Biochemist: The target is the B5 domain of the phenylalanine--tRNA ligase beta subunit from Lactiplantibacillus plantarum.

Target sequence: VQPTTVTIDLARINHVLGTELSLDTVSDIFKRLDFPTVVANETFTVTVPSRRWDIHIPADLIEEIARLYGYDNLPA

Starting minibinder: SSARSHRERLRLAFLRRKLRRGIALAKRHGFATELAHYLEMSDAEFDAHIGEIQAYLREHRAEFVAFLEKHGDSVEAFDRLLAAQ

Predicted structure:
């Protein structure tokens, strides 16, 4: 079984979502998902288990961040 | 209340991508191939059919769940596709 590795930086997450999330907030979200994550230079390298057929690219991680952060907490 | 907001547009874009991903996965395994034609649609055309796609998935849920469980794939991720917008 081969897990998928996905890389995305904090600036891209905040740009897409229109938010100002901290490194800690995003890291906590990946921890809640049980996705092993390495952080360097404000860039997340995230290991996604193969059972998550819906997560393969950076955009998929952004969706999970939005979902767990709460869509109602995103700017209108 | 008003025109579609930033968060509503994001939710739609995410749902569209996830539905496309699910249809493509099924197609790759020769499953539910009647849905494959949706993959050829533009974003706007696809969005117009989201309700239809979700209705199909709800109607055939047992078959999709059996398929996902056979492959060790998340049923929870599938069920999130069926949530109302």

Every structure and outcome here reflects a computational prediction rather than a laboratory measurement.

The first round makes R21H and L68W in the binder. What do the original residues touch, and what happens?

Structural biologist: Both touch target Trp53, and Arg21 also meets the target's His56, Asp54 backbone and Asp60. The pair is predicted to weaken binding greatly, so the start remains the working design. His21 trades the Asp60 salt bridge for a hydrogen bond, while Trp68 stays against Trp53. Added bulk may fit poorly there, but neither mutation can be blamed alone.

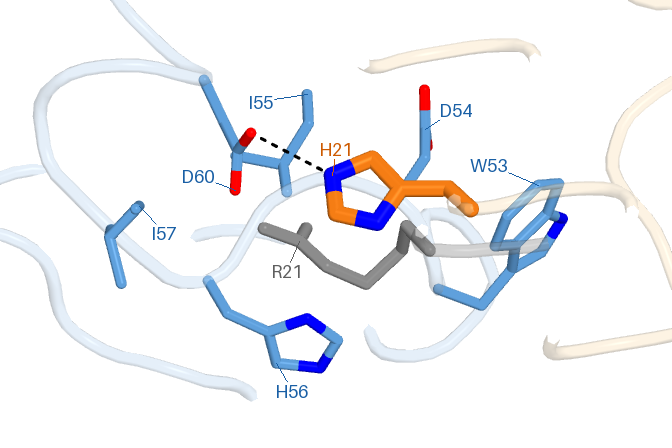
R21H near target Trp53, Asp54, His56 and Asp60, with the old side chain gray, the new one orange and target residues blue. These views use one predicted model apiece and draw its polar contacts as dashes; the discussion ignores those that don't recur across predictions.

Biochemist: What about S74D? Binder Ser74 hydrogen-bonds through its backbone to target Arg51 and Trp53.

Structural biologist: It is computed to be favorable and is kept. Asp74 retains those bonds, lies against target Arg51 and Arg52, and forms a salt bridge with Arg52. Fuller contact with this loop may matter more than the charge.

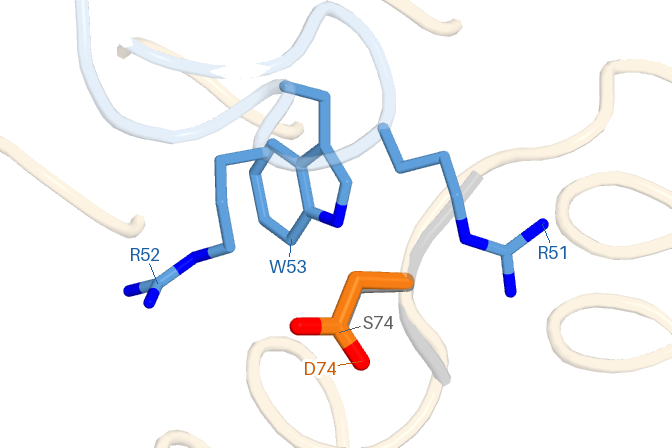
S74D beside target Arg51, Arg52 and Trp53.

Biochemist: And S2G, where the serine has no lasting target contact?

Structural biologist: It is predicted to be neutral and is not adopted. Gly2 makes no stable contact either, which probably explains the indifference.

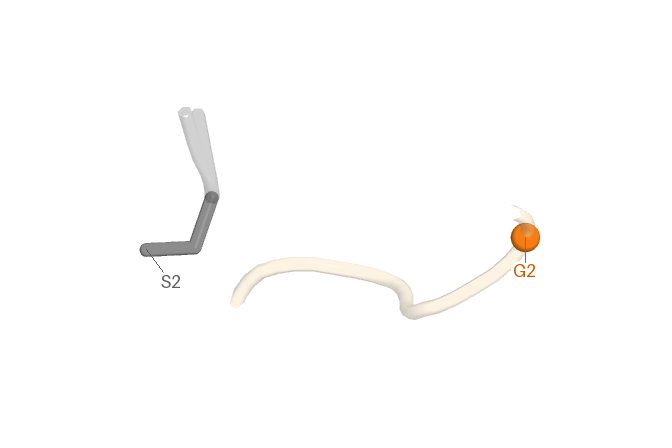
S2G, with the old binder overlaid on the new pose and no target residue close enough to draw.

Biochemist: R11E reverses a first-helix charge resting against target Tyr71. What follows?

Structural biologist: Predicted binding is about the same, so Arg11 stays. Glutamate also touches Tyr71, suggesting that this contact needs no positive charge.

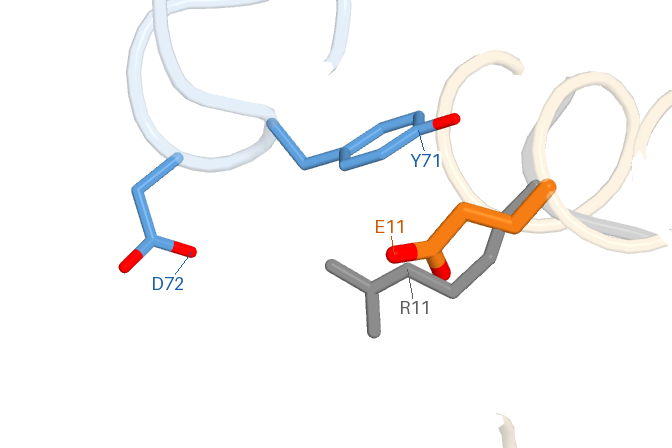
R11E near target Tyr71 and Asp72.

Biochemist: Next come G22L and D73F. Binder Gly22 only grazes target Trp53, while Asp73 sits against it.

Structural biologist: Together they are predicted to strengthen binding, and both join the working design. Leu22 reaches Trp53, and Phe73 contacts both that ring and target Arg51. More hydrophobic cover around the tryptophan is a plausible reason, though their contributions cannot be separated.

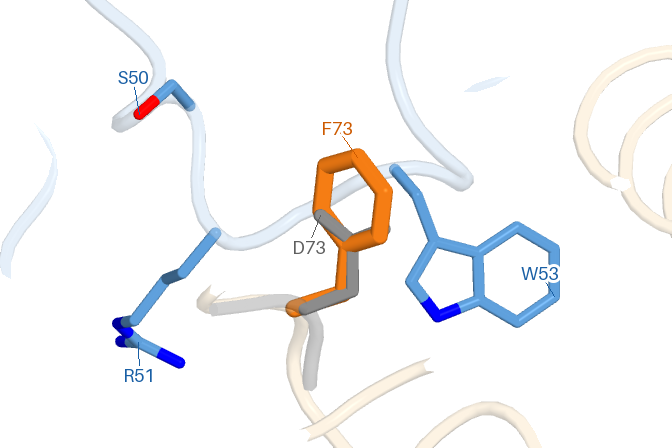
D73F alongside target Ser50, Arg51 and Trp53.

Biochemist: How do H6F and R21S fare? Binder His6 touches target Leu17 and Pro75 and hydrogen-bonds to Leu17's backbone; Arg21 still engages target Trp53, Asp54, His56 and Asp60.

Structural biologist: The predicted effect is negligible, and neither is retained. Phe6 loses the hydrogen bond but contacts target Leu17, Gly18 and Pro75, while Ser21 merely brushes Trp53. Either arginine is dispensable or the two changes offset each other.

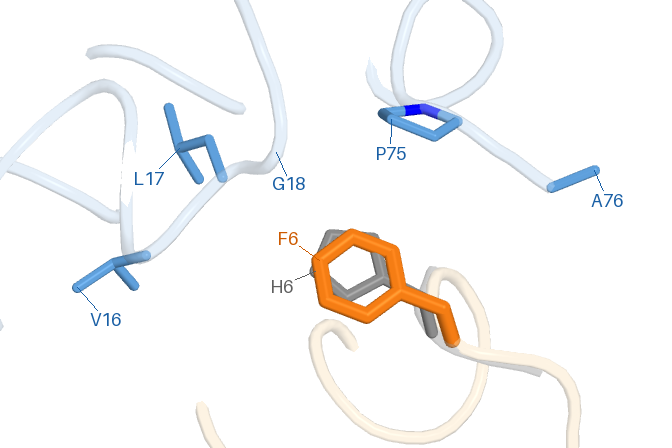
H6F near target Leu17, Gly18 and Pro75.

Biochemist: Back at the arginine against target Tyr71, what does R11F do?

Structural biologist: It is computed to be neutral, leaving the working design unchanged. Phe11 meets the same tyrosine, so an aromatic ring apparently offers nothing extra.

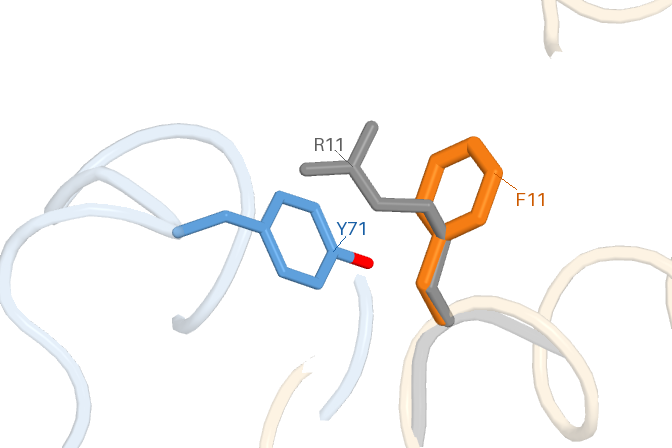
R11F beside target Tyr71.

Biochemist: Then V65R with F73L? Binder Val65 has no persistent target partner, and Phe73 touches target Arg51 and Trp53.

Structural biologist: Modelled binding hardly changes, and both are left out. Arg65 finds no steady partner, while Leu73 preserves both contacts. Position 73 seems not to require an aromatic ring.

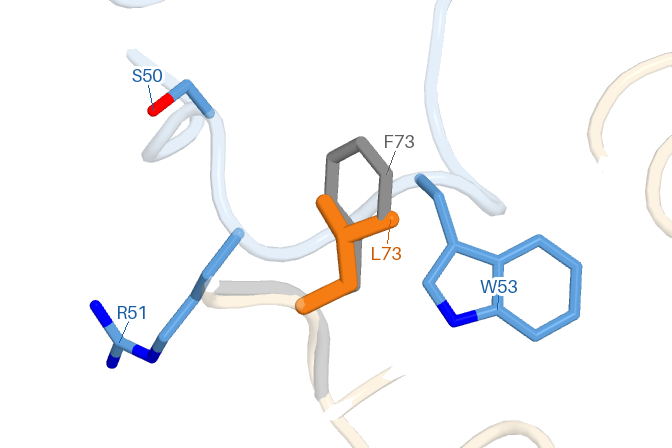
F73L with target Ser50, Arg51 and Trp53.

Biochemist: What of S5Y and L10Y? Binder Ser5 touches target Ala76, and Leu10 leans on target Leu17.

Structural biologist: This round is predicted to impair binding and is discarded. The pose shifts: Tyr5 settles among target Leu17, Ile62, Glu63, Ala66, Tyr71 and Leu74, while Tyr10 disengages and binder His6 loses its contacts. The new interactions probably fail to repay the disrupted ones.

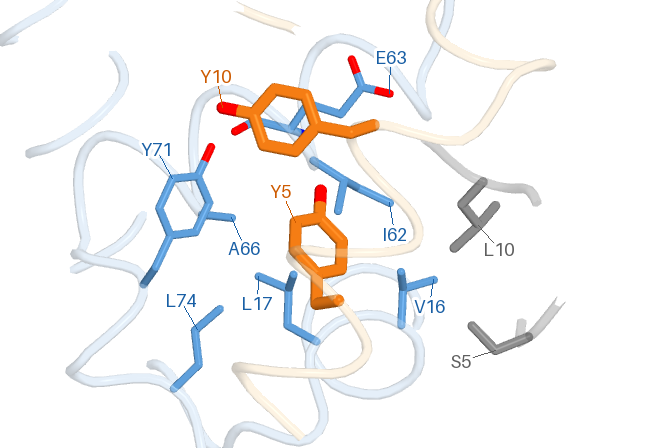
S5Y and L10Y near target Leu17, Ile62 and Tyr71, with the old binder overlaid on the new pose.

Biochemist: And H6S with F14L? His6 contacts target Leu17 and Pro75, while Phe14 lies against target Ile62, Glu63 and Tyr71.

Structural biologist: The predicted effect is slightly negative, so neither is kept. Ser6 has no stable contact, and Leu14 touches target Ala59 and Glu63 but misses Ile62 and Tyr71. The smaller side chains may cover this largely hydrophobic surface less well.

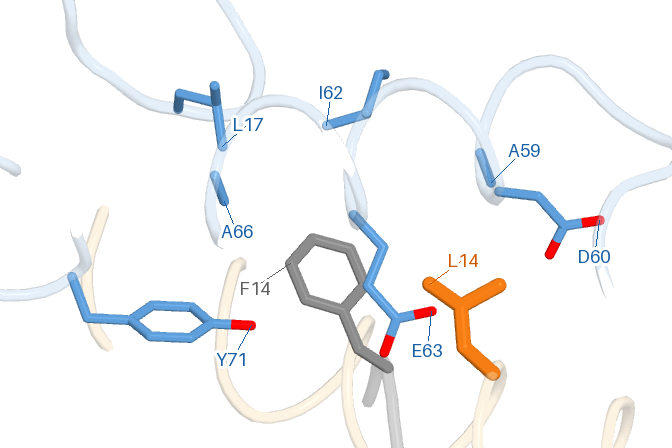
F14L among target Ala59, Ile62, Glu63 and Tyr71.

Biochemist: Now K18R and A77E. Both original residues touch target Trp53 and Asp54, and Lys18 forms salt bridges with target Asp54 and Glu63.

Structural biologist: The combination is computed to be unfavorable and is dropped. Arg18 adds a salt bridge to target Asp60 but leaves Trp53. Glu77 pairs with target Arg52, yet sits near the target's acidic Asp54 and Glu64. That repulsion, or the bulkier arginine, could outweigh the added bridges.

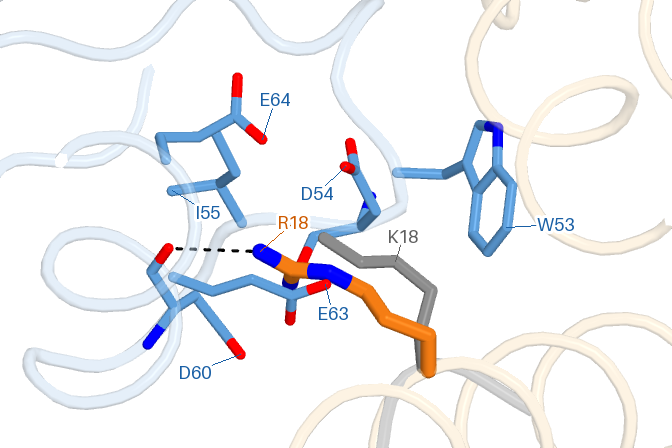
K18R near target Asp54, Asp60 and Glu63.

Biochemist: What happens with L25M, at another binder leucine touching target Trp53?

Structural biologist: It is predicted to be neutral, so Leu25 remains. Methionine maintains the contact, presumably supplying similar hydrophobic cover.

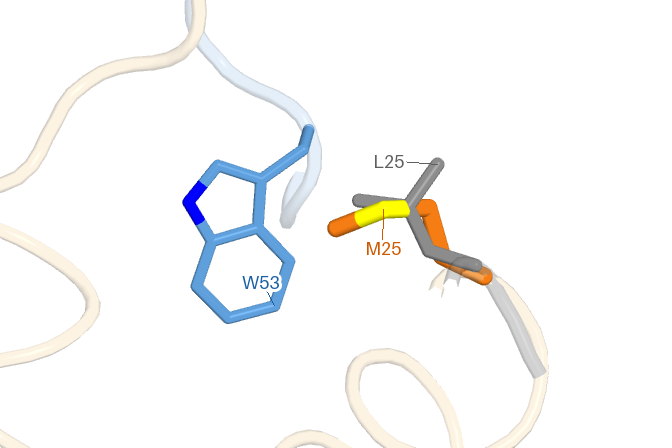
L25M beside target Trp53.

Biochemist: And D74Y? Besides its backbone bonds, binder Asp74 now has salt bridges to target Arg51 and Arg52.

Structural biologist: Little change in binding is predicted, and Asp74 stays. Tyrosine gives up the bridges but keeps the backbone bonds and rests against both arginines. That suggests contact with this loop can serve as well as charge pairing.

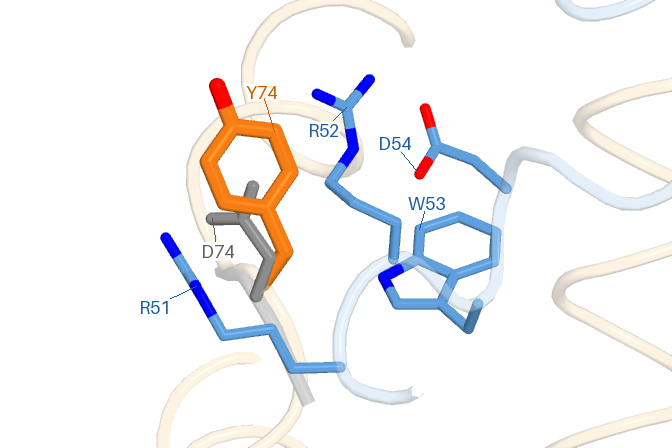
D74Y near target Arg51, Arg52 and Trp53.

Biochemist: How about K18R with R80A? Lys18 pairs with target Asp54 and Glu63, while binder Arg80 touches target Arg67 and lies near target Arg52.

Structural biologist: The pair is predicted to be strongly deleterious and is set aside. Arg18 bridges to target Asp54, Glu63 and Glu64, while Ala80 loses contact. Any relief of like-charge repulsion seems insufficient. Both rounds containing K18R lose ground, which casts suspicion on it without isolating it.

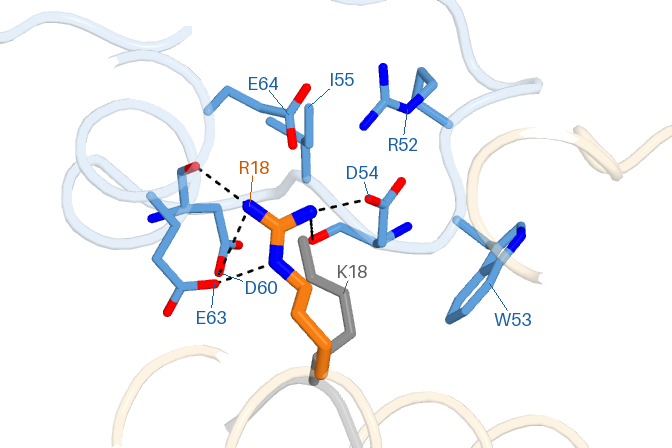
K18R among target Arg52, Asp54, Glu63 and Glu64.

Biochemist: What about R21Q and A77P? Both old residues touch target Trp53 and Asp54, with Arg21 also reaching target His56 and Asp60.

Structural biologist: They are predicted to improve binding, and both are carried forward. Gln21 lies against Trp53 and hydrogen-bonds to Asp60 and the Asp54 backbone. Pro77 adds contact with target Arg52, and binder Arg80 gains a salt bridge to target Glu64, although Asp74 loses its bridge to Arg52. A snugger fit around the loop may be responsible, but the credit belongs to the pair.

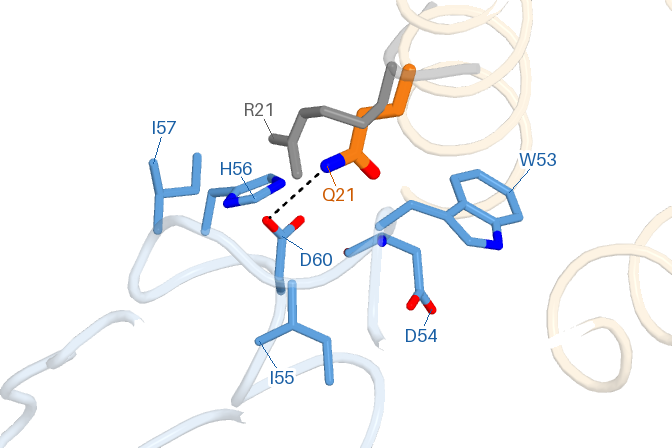
R21Q near target Trp53, Asp54, His56 and Asp60.

Biochemist: And L22F, where the leucine rests on target Trp53?

Structural biologist: The computed effect is neutral, so Leu22 is retained. Phe22 touches the same tryptophan, and leucine probably covers it well enough already.

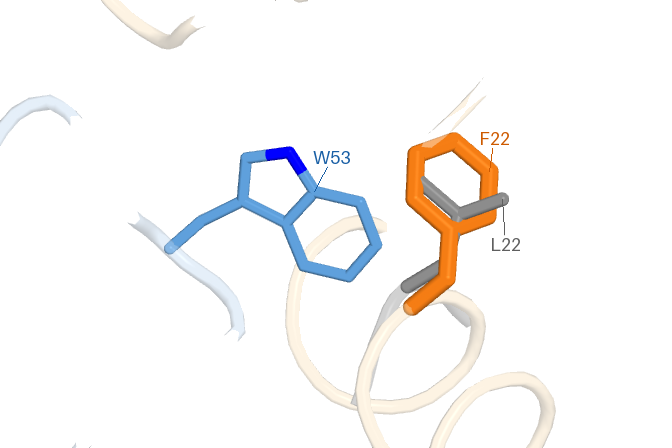
L22F beside target Trp53.

Biochemist: Which design comes out best overall?

Structural biologist: The one carrying R21Q, G22L, D73F, S74D and A77P. It is predicted to bind far better than the start, with a confidently modelled interface.

Final sequence: SSARSHRERLRLAFLRRKLRQLIALAKRHGFATELAHYLEMSDAEFDAHIGEIQAYLREHRAEFVAFLEKHGFDVEPFDRLLAAQ

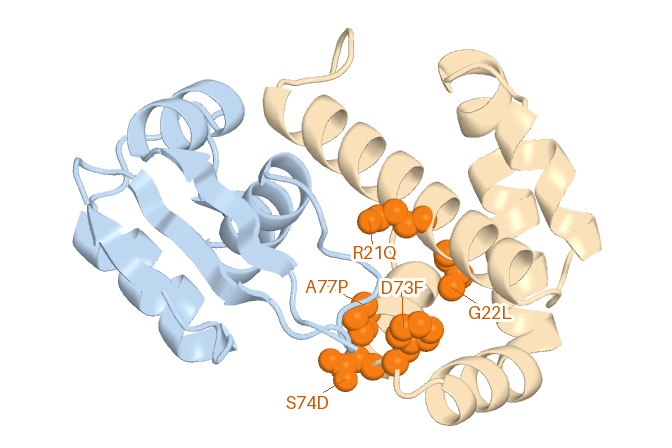
The final complex, with the target pale blue, the binder pale orange and side chains that differ from the start as orange spheres.

Biochemist: So what does this target want from a binder?

Structural biologist: The predictions favor hydrophobic cover around target Trp53, supplied by binder Leu22, Leu25, Leu68, Phe73 and Pro77, with some freedom of shape at 22, 25 and 73. Binder position 74 holds that loop through backbone bonds, with aspartate or tyrosine reaching the neighboring arginines.

Facing the target's acidic Asp54, Asp60, Glu63 and Glu64, they favor binder Lys18, a hydrogen-bonding Gln21 alongside Pro77, and Arg80. Binder His6, Arg7, Leu10 and Phe14 cover the target surface around Leu17, Ile62, Tyr71 and Leu74, while position 11 tolerates varied chemistry.

They disfavor tyrosines at binder positions 5 and 10 together, His21 with Trp68, Arg18 with either Glu77 or Ala80 and, mildly, shrinking 6 and 14 together. Extra salt bridges alone are a poor guide to predicted binding.